Side-chain substitutions in a minibinder against a cyclophilin-like domain

The target was a cyclophilin-like domain-containing protein from Sphingobacterium, of which the sequence used may represent a single domain.

Target sequence: MKLKITKGDKVITAILYENPTTKDFIAQLPLNVDMEDFAGKEKIFYPPKKLSTTERKAVSDPKIGDINVYAPWGNIAIFYGSYSGSRDLIRIGKITEGMDVINVTGTVKNVYFELLEQ

The site combined strands, bearing the aromatic F38 and Y70 and the charged E36, K41 and E42, with loops that included A39, W73, the stretch from S82 to D88, and K109. The starting binder had 88 residues and met this surface with two helices and the loop between them.

Starting binder sequence: NNGPPSPAERAALLARKAELQALIAVSLEMVEEIIAEIEERAARAEEEGNEDEEVYFTDEEFRRIRILGLIQLPLNRQINVIEEALAQ

Folding the sequences together gives this model.
Amino acid sequence: MKLKITKGDKVITAILYENPTTKDFIAQLPLNVDMEDFAGKEKIFYPPKKLSTTERKAVSDPKIGDINVYAPWGNIAIFYGSYSGSRDLIRIGKITEGMDVINVTGTVKNVYFELLEQ
Amino acid sequence: NNGPPSPAERAALLARKAELQALIAVSLEMVEEIIAEIEERAARAEEEGNEDEEVYFTDEEFRRIRILGLIQLPLNRQINVIEEALAQ
């Protein structure tokens, strides 16, 4: 499954993995959100409806471009910095192109998420 | 406030933004210190031939990073408001 993320004229592409958490995220697309900076490593937002977090697989080495869910809070986190993993992260996808749009300081406003047909 | 800020108001907004950015920078430095600690543990595990061991934040390290990130959110939100005012 492919995800298209649009900020103004700039396009970001990602792949999405198949799992219950990702299915719940896909069911809420399209979305327009502001992505907030978190810890200098992540851009985060909360989807309008909660995601299933019952199927967890620890993420020991989150990488730049990873799209994860932080289970205790239920937010989407797109990593633009790397640090060690947490047992509470759930992988849902990764950025394949356009990471430079996300790797900026501060809030990234008016970001449009949509599923591309496979 | 429907009009663009005066030159004096713009200067004040920029000064406040700089103060907020400095506070965020301190929080980010503290996050980097915690990350350096776990990277040292990961490097030691690899040197000892235990590279297959998964290295995670301790509960305390994880909580500290989450708290530091939570502190940054309202500061960045205030910056967003300032930036909107400056863009008028």
């Amino acid at each position: 499954m492919k995800l298209k993320i649009t900020k103004g004229d700039k396009v970001i592409t990602a792949i999405l993995y198949e799992n219950p958490t990702t299915k719940d995220f896909i069911a809420q697309l399209p979305l327009n959100v502001d992505m907030e900076d978190f810890a200098g490593k992540e851009k985060i937002f909360y989807p309008p409806k909660k995601l299933s977090t019952t199927e967890r697989k620890a993420v020991s080495d989150p990488k730049i471009g990873d799209i994860n869910v932080y289970a205790p809070w239920g937010n989407i986190a797109i990593f633009y910095g790397s640090y060690s993993g947490s047992r509470d992260l759930i992988r849902i996808g990764k950025i394949t192109e356009g990471m430079d749009v996300i790797n900026v300081t501060g809030t990234v406003k008016n970001v449009y998420f949509e599923l591309l047909e496979q | 406030n429907n009009g663009p800020p005066s030159p004096a108001e713009r200067a004040a907004l920029l000064a406040r933004k700089a103060e907020l950015q400095a506070l965020i920078a301190v929080s980010l430095e503290m996050v980097e210190e915690i990350i350096a600690e776990i990277e040292e543990r990961a490097a030691r595990a690899e040197e000892e031939g235990n590279e297959d061991e998964e290295v995670y934040f301790t509960d305390e390290e994880f909580r500290r990073i989450r708290i530091l990130g939570l502190i940054q959110l309202p500061l960045n939100r205030q910056i967003n408001v300032i930036e909107e005012a400056l863009a008028q």

All structures and effects described here were predicted, and none rested on binding measurements. Every substitution was made in the binder, and each candidate was built from, and compared with, the best design so far.

In the first candidate, R66F and R77Y sharply decreased predicted affinity. Both arginines, on the second helix, had formed salt bridges, R66 with target E42 and R77 with target E36. Aromatic rings cannot supply that charge, which may explain why no reliable pose was found.

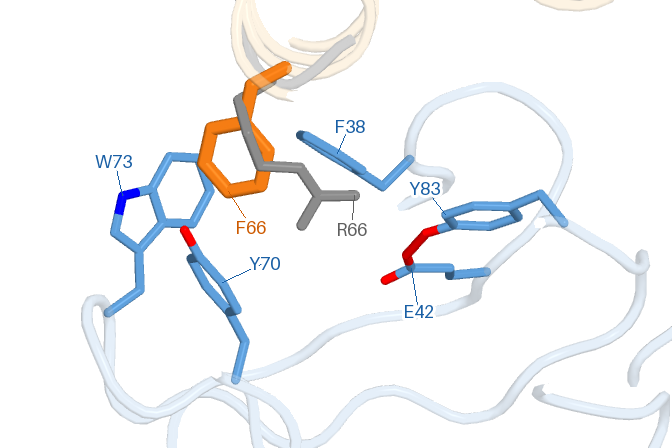
R66F with target F38, E42, Y70, W73 and Y83, showing the old side chain in gray, the new one in orange and target residues in blue. Dashes in these pictures mark polar contacts in a single prediction; a bond that most other predictions lack is treated as absent in the text.

The outcome of R66Y alone was a large loss of predicted binding, again without a dependable pose. Besides pairing with target E42, the arginine had lain against target F38, Y70 and W73 and hydrogen-bonded to Y83. A rigid, neutral ring was presumably a poor replacement for a flexible cation in this aromatic, acidic pocket.

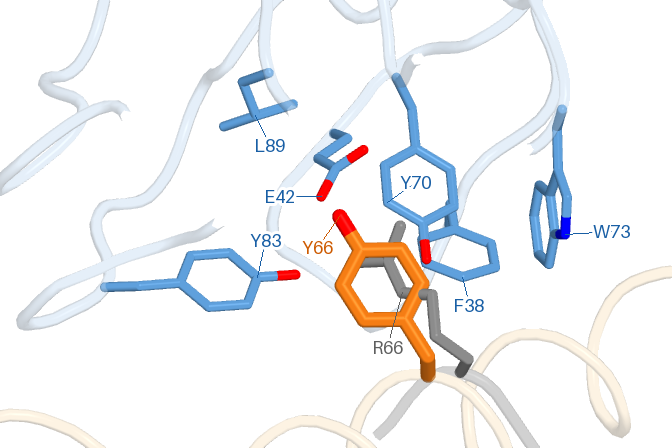
R66Y with target F38, E42, Y70, W73, Y83 and L89.

Computationally, the binder carrying E32I and L73V bound far less favorably and could not be placed with confidence. E32, on the first helix, had paired with target K41, while L73, on the second, had rested against target E36 and F38. Either the lost charge or valine's shorter reach could have been responsible.

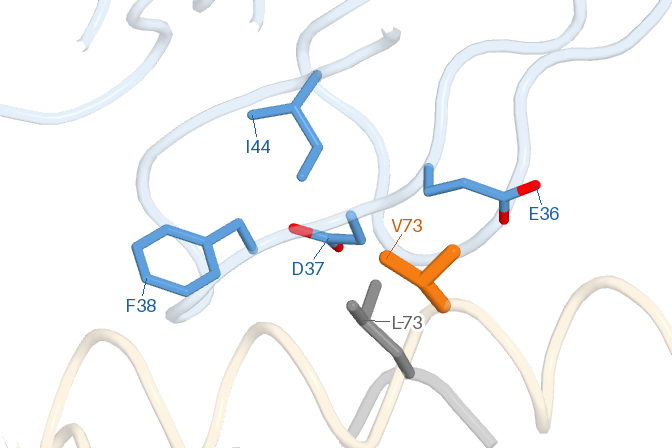
L73V with target E36, D37, F38 and I44.

Given F57L and E84D, predicted binding rose. In the connecting loop, F57 had touched target Y83 and S84; leucine kept Y83, contacted G85 and gained a backbone hydrogen bond to R87. On the second helix, D84 preserved the salt bridge to target K109. The smaller leucine may have let the loop settle better, although neither substitution was isolated. Both were carried forward.

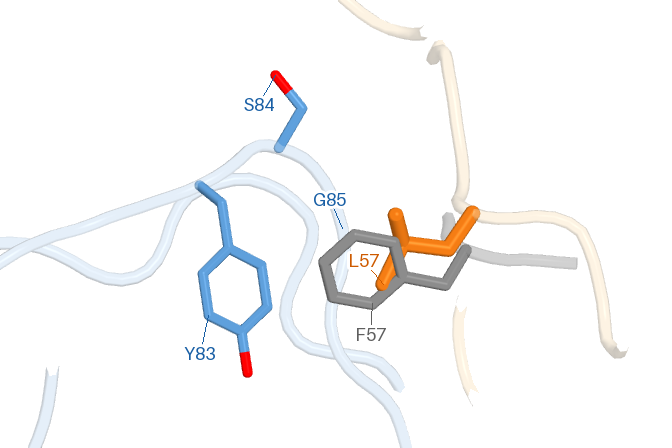
F57L with target Y83, S84 and G85.

With Y56F, predicted affinity was maintained. This loop tyrosine had contacted target A58 and S60, and phenylalanine also reached G85, S86 and R87. The additional contacts brought no clear benefit, and tyrosine was retained.

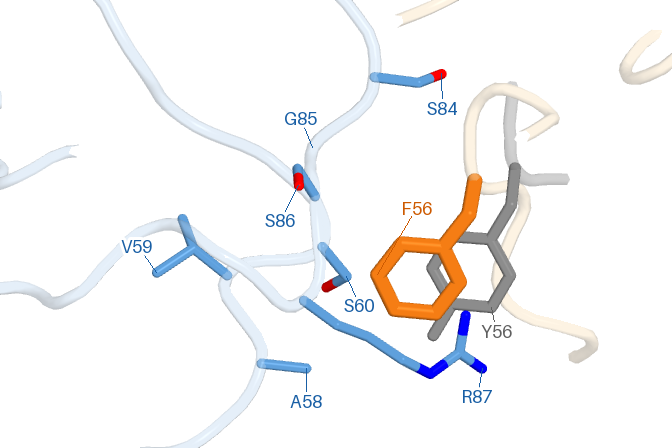
Y56F with target A58, V59, S60 and S84 through R87.

Combining L28N, V31D and L57F produced a large loss of computed binding and left the pose uncertain. On the first helix, L28 had rested on target A39 and V31 had grazed it. Since the starting binder had accommodated F57, placing polar groups beside this small hydrophobic residue seemed the likelier cause.

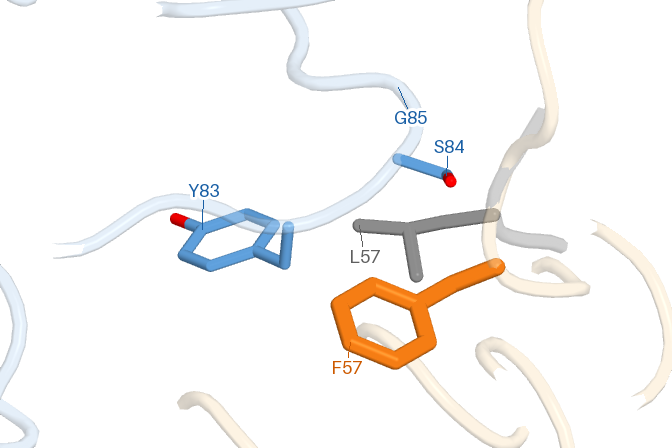
L57F, laid onto the earlier design's pose, with target Y83, S84 and G85.

The binder carrying Q72G was modelled to bind much less favorably, with no convincing pose. Q72 had hydrogen-bonded from the second helix to the backbone of target A39. Glycine removes that side chain and also tends to destabilize helices, so both effects may have contributed.

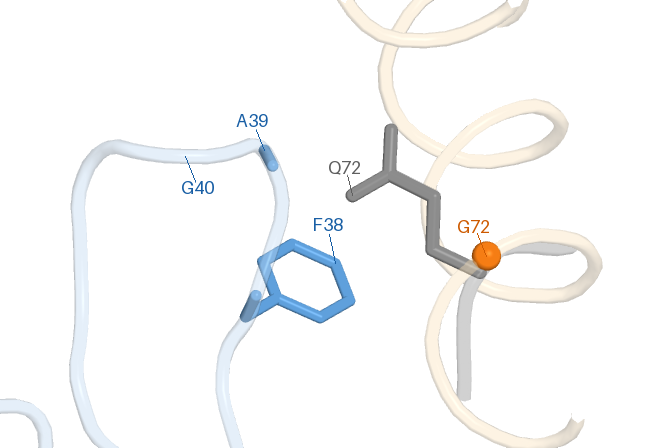
Q72G, laid onto the earlier design's pose, with target F38, A39 and G40.

Predicted binding dropped with G69S. The glycine, on the second helix, had only brushed target F38 and A39. Serine pressed against both, while binder L70 lost its contact with F38, suggesting that even a small side chain crowded this close approach.

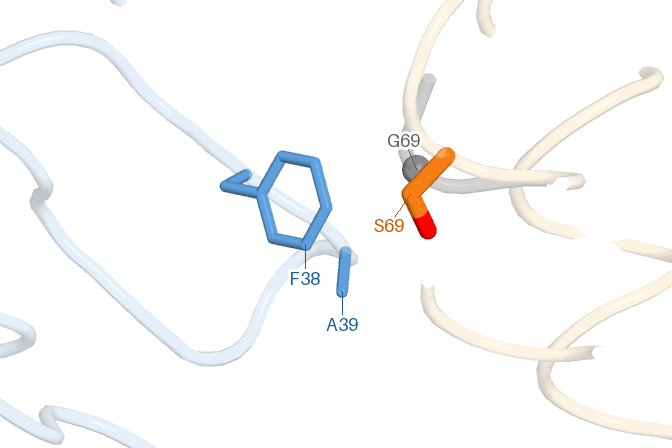
G69S with target F38 and A39.

Following E39N, predicted affinity increased. Neither side chain at this first-helix position made lasting contact with the target, although binder Y56 exchanged a contact with target A58 for one with G85. The contacts did not explain the gain, and N39 became part of the best design so far.

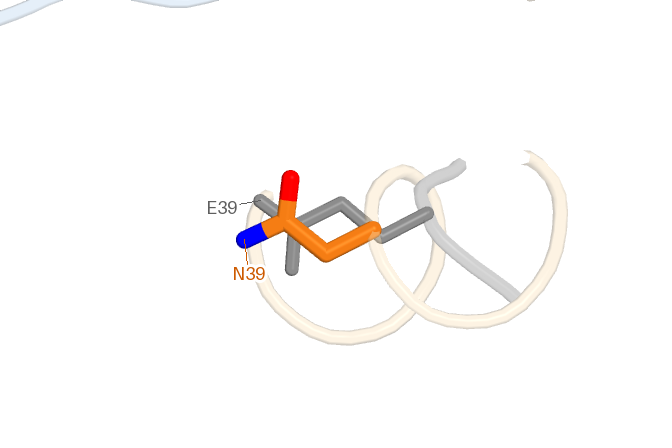
E39N, with no target residue near enough to be drawn.

The outcome of N1G, A42K and F62D was a gain in predicted binding. Binder position 1 stayed clear of the target, and K42, on the first helix, only skimmed target Y83 and S84. On the second helix, F62 had lain against target Y70, S86 and R87; aspartate instead hydrogen-bonded to Y70, despite the like charge of target D88 nearby. In the binder loop, E53 gained a salt bridge to target R87, and V55 gained backbone hydrogen bonds to target S84 and G85. This closer pairing of loops plausibly contributed, but no single substitution could be credited. All three were kept.

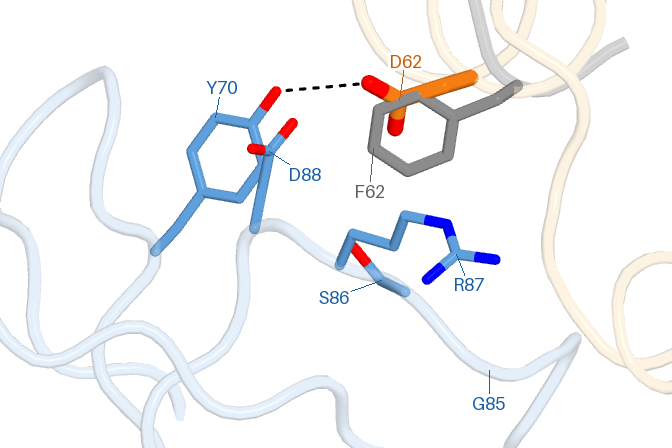
F62D with target Y70, G85, S86, R87 and D88.

Computationally, the binder carrying L70T, N76R and R77Q, all on the second helix, bound comparably to the best design so far. R76 formed a new salt bridge with target D37, while Q77 gave up the one with E36 and T70 loosened the contact with W73. Binder Q72 also lost its hydrogen bond to target A39. Gains and losses may have cancelled, and the set was not adopted.

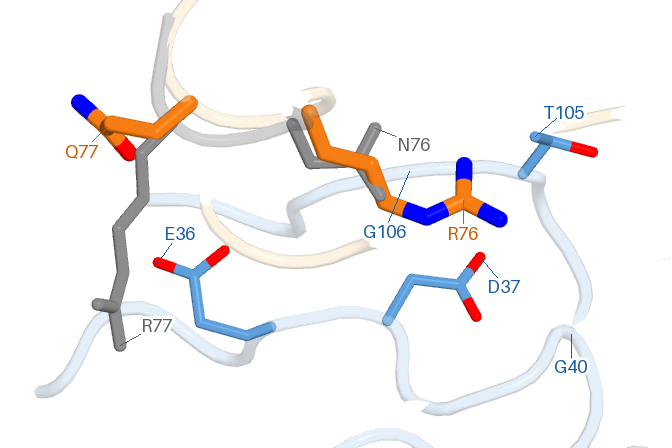
N76R and R77Q with target E36, D37, G40, T105 and G106.

Given L57N, L70P and L73Y, predicted binding dropped steeply and no trustworthy pose emerged. The leucines had contacted target S84, W73 and E36, respectively. Proline probably disrupted the second helix, although the polar residue at 57 or the bulkier one at 73 could also have mattered.

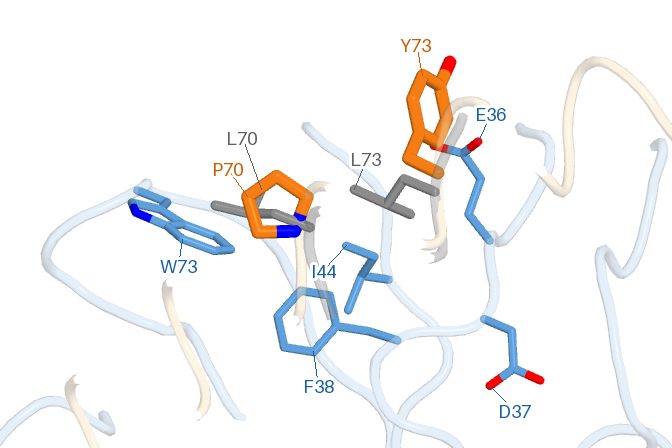
L73Y and L70P, laid onto the earlier design's pose, with target E36, D37, F38, I44 and W73.

Predicted affinity decreased greatly with R66M. Methionine preserved the packing against target F38, Y70 and W73 but could not form the salt bridge with E42. Binder E53 and V55 also lost bonds to target R87 and S84, and new contacts from the first helix did not compensate. Together with the aromatic variants, this suggested that the pocket required a positive charge as well as packing.

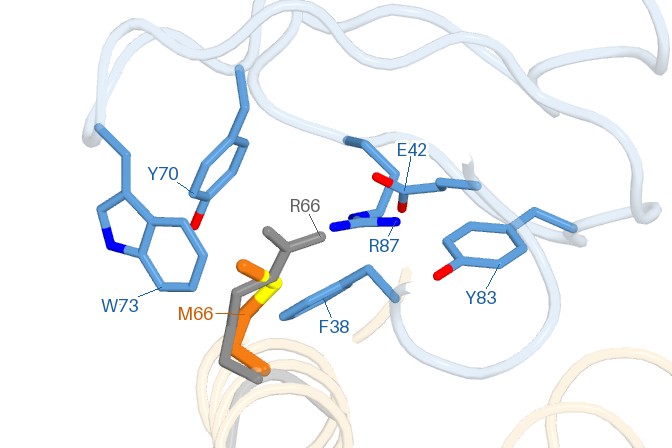
R66M with target F38, E42, Y70, W73, Y83 and R87.

K42V, Y56F and D84E together resulted in a loss of predicted binding. F56 still covered the target loops and E84 still paired with target K109, but V42 no longer reached the target. The bonds from binder E53 and V55 to target R87, S84 and G85 disappeared, which may have accounted for the decline.

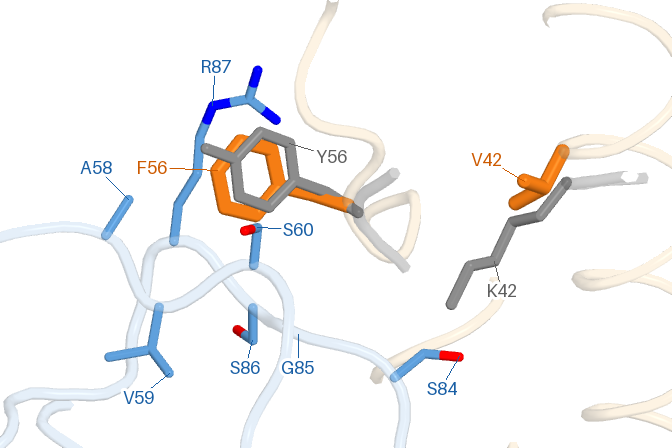
Y56F and K42V with target A58, V59, S60 and S84 through R87.

The binder carrying N50D, V81A and D84E bound less favorably in the calculations. Binder positions 50, in the loop, and 81, on the second helix, made no persistent target contact, and E84 kept its bridge to target K109. The pairing of binder E53 with target R87 was lost, but the contacts did not reveal which substitution was responsible.

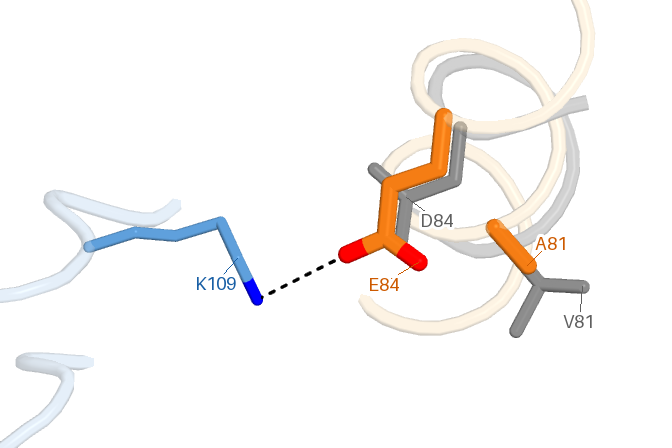
D84E and V81A with target K109.

When Y56F was tried alone on the updated binder, predicted binding stayed level. Both rings contacted target A58, S60, G85, S86 and R87, so the hydroxyl again appeared dispensable. Tyrosine remained in place.

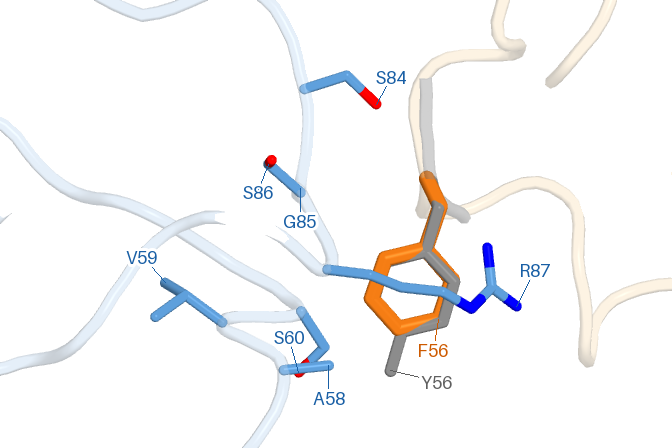
Y56F with target A58, V59, S60 and S84 through R87.

Following G1H, L57P and L73R, predicted affinity decreased sharply. H1 stayed away from the target, and R73 formed a salt bridge with target E36. Proline, which has no amide hydrogen, lost the backbone bond from position 57 to target G85, and the bonds made by binder E53 and V55 vanished too. Disruption of the loop was a plausible cause, though it was not isolated.

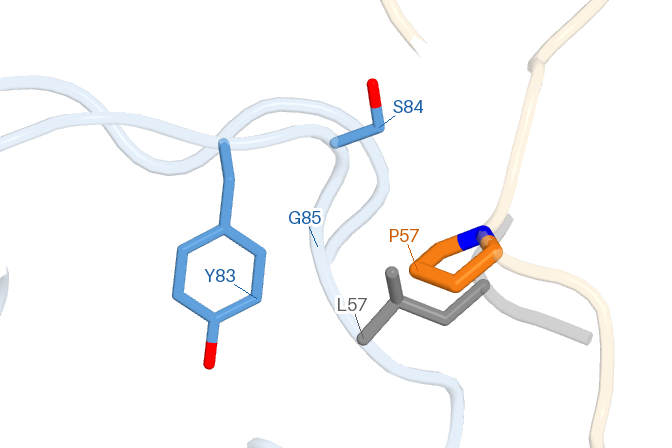
L57P with target Y83, S84 and G85.

The best design overall was the tenth candidate, which differed from the start by N1G, E39N, A42K, F57L, F62D and E84D. It was predicted to bind far better than the starting binder, with a confidently modelled interface.

Final binder sequence: GNGPPSPAERAALLARKAELQALIAVSLEMVEEIIAEINERKARAEEEGNEDEEVYLTDEEDRRIRILGLIQLPLNRQINVIEDALAQ

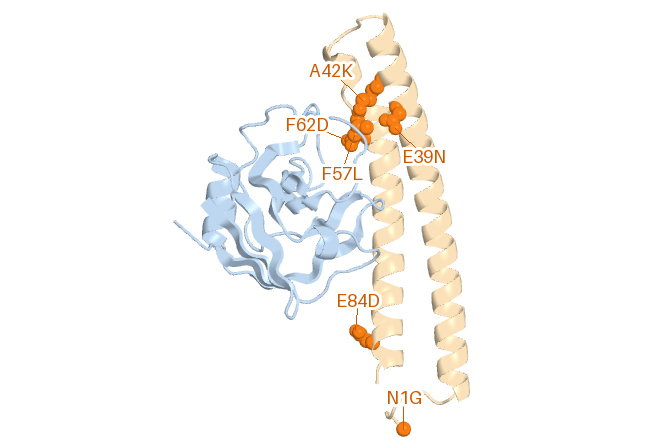
The final complex, with the target in pale blue, the binder in pale orange and side chains that differ from the start as orange spheres.

The predictions most clearly favored arginine at binder position 66, lying among target F38, Y70 and W73 and paired with E42. They also favored glycine at 69, close against target F38 and A39, and glutamine at 72, within reach of the A39 backbone. In the binder loop, they favored an aromatic ring at 56, leucine at 57, backbone hydrogen bonds to target S84 and G85, and E53 paired with target R87.

Evidence from combined substitutions was less certain. It supported hydrophobic residues at binder positions 28 and 31, leucine at 73, glutamate at 32 opposite target K41, and aspartates at 62 and 84 opposite target Y70 and K109. Asparagine at binder position 39 helped on its own, for no evident structural reason. The predictions argued against neutral replacements at 66, added bulk at 69 and, more tentatively, proline at 57 or 70. New contacts were not sufficient for a predicted gain when existing ones were lost elsewhere.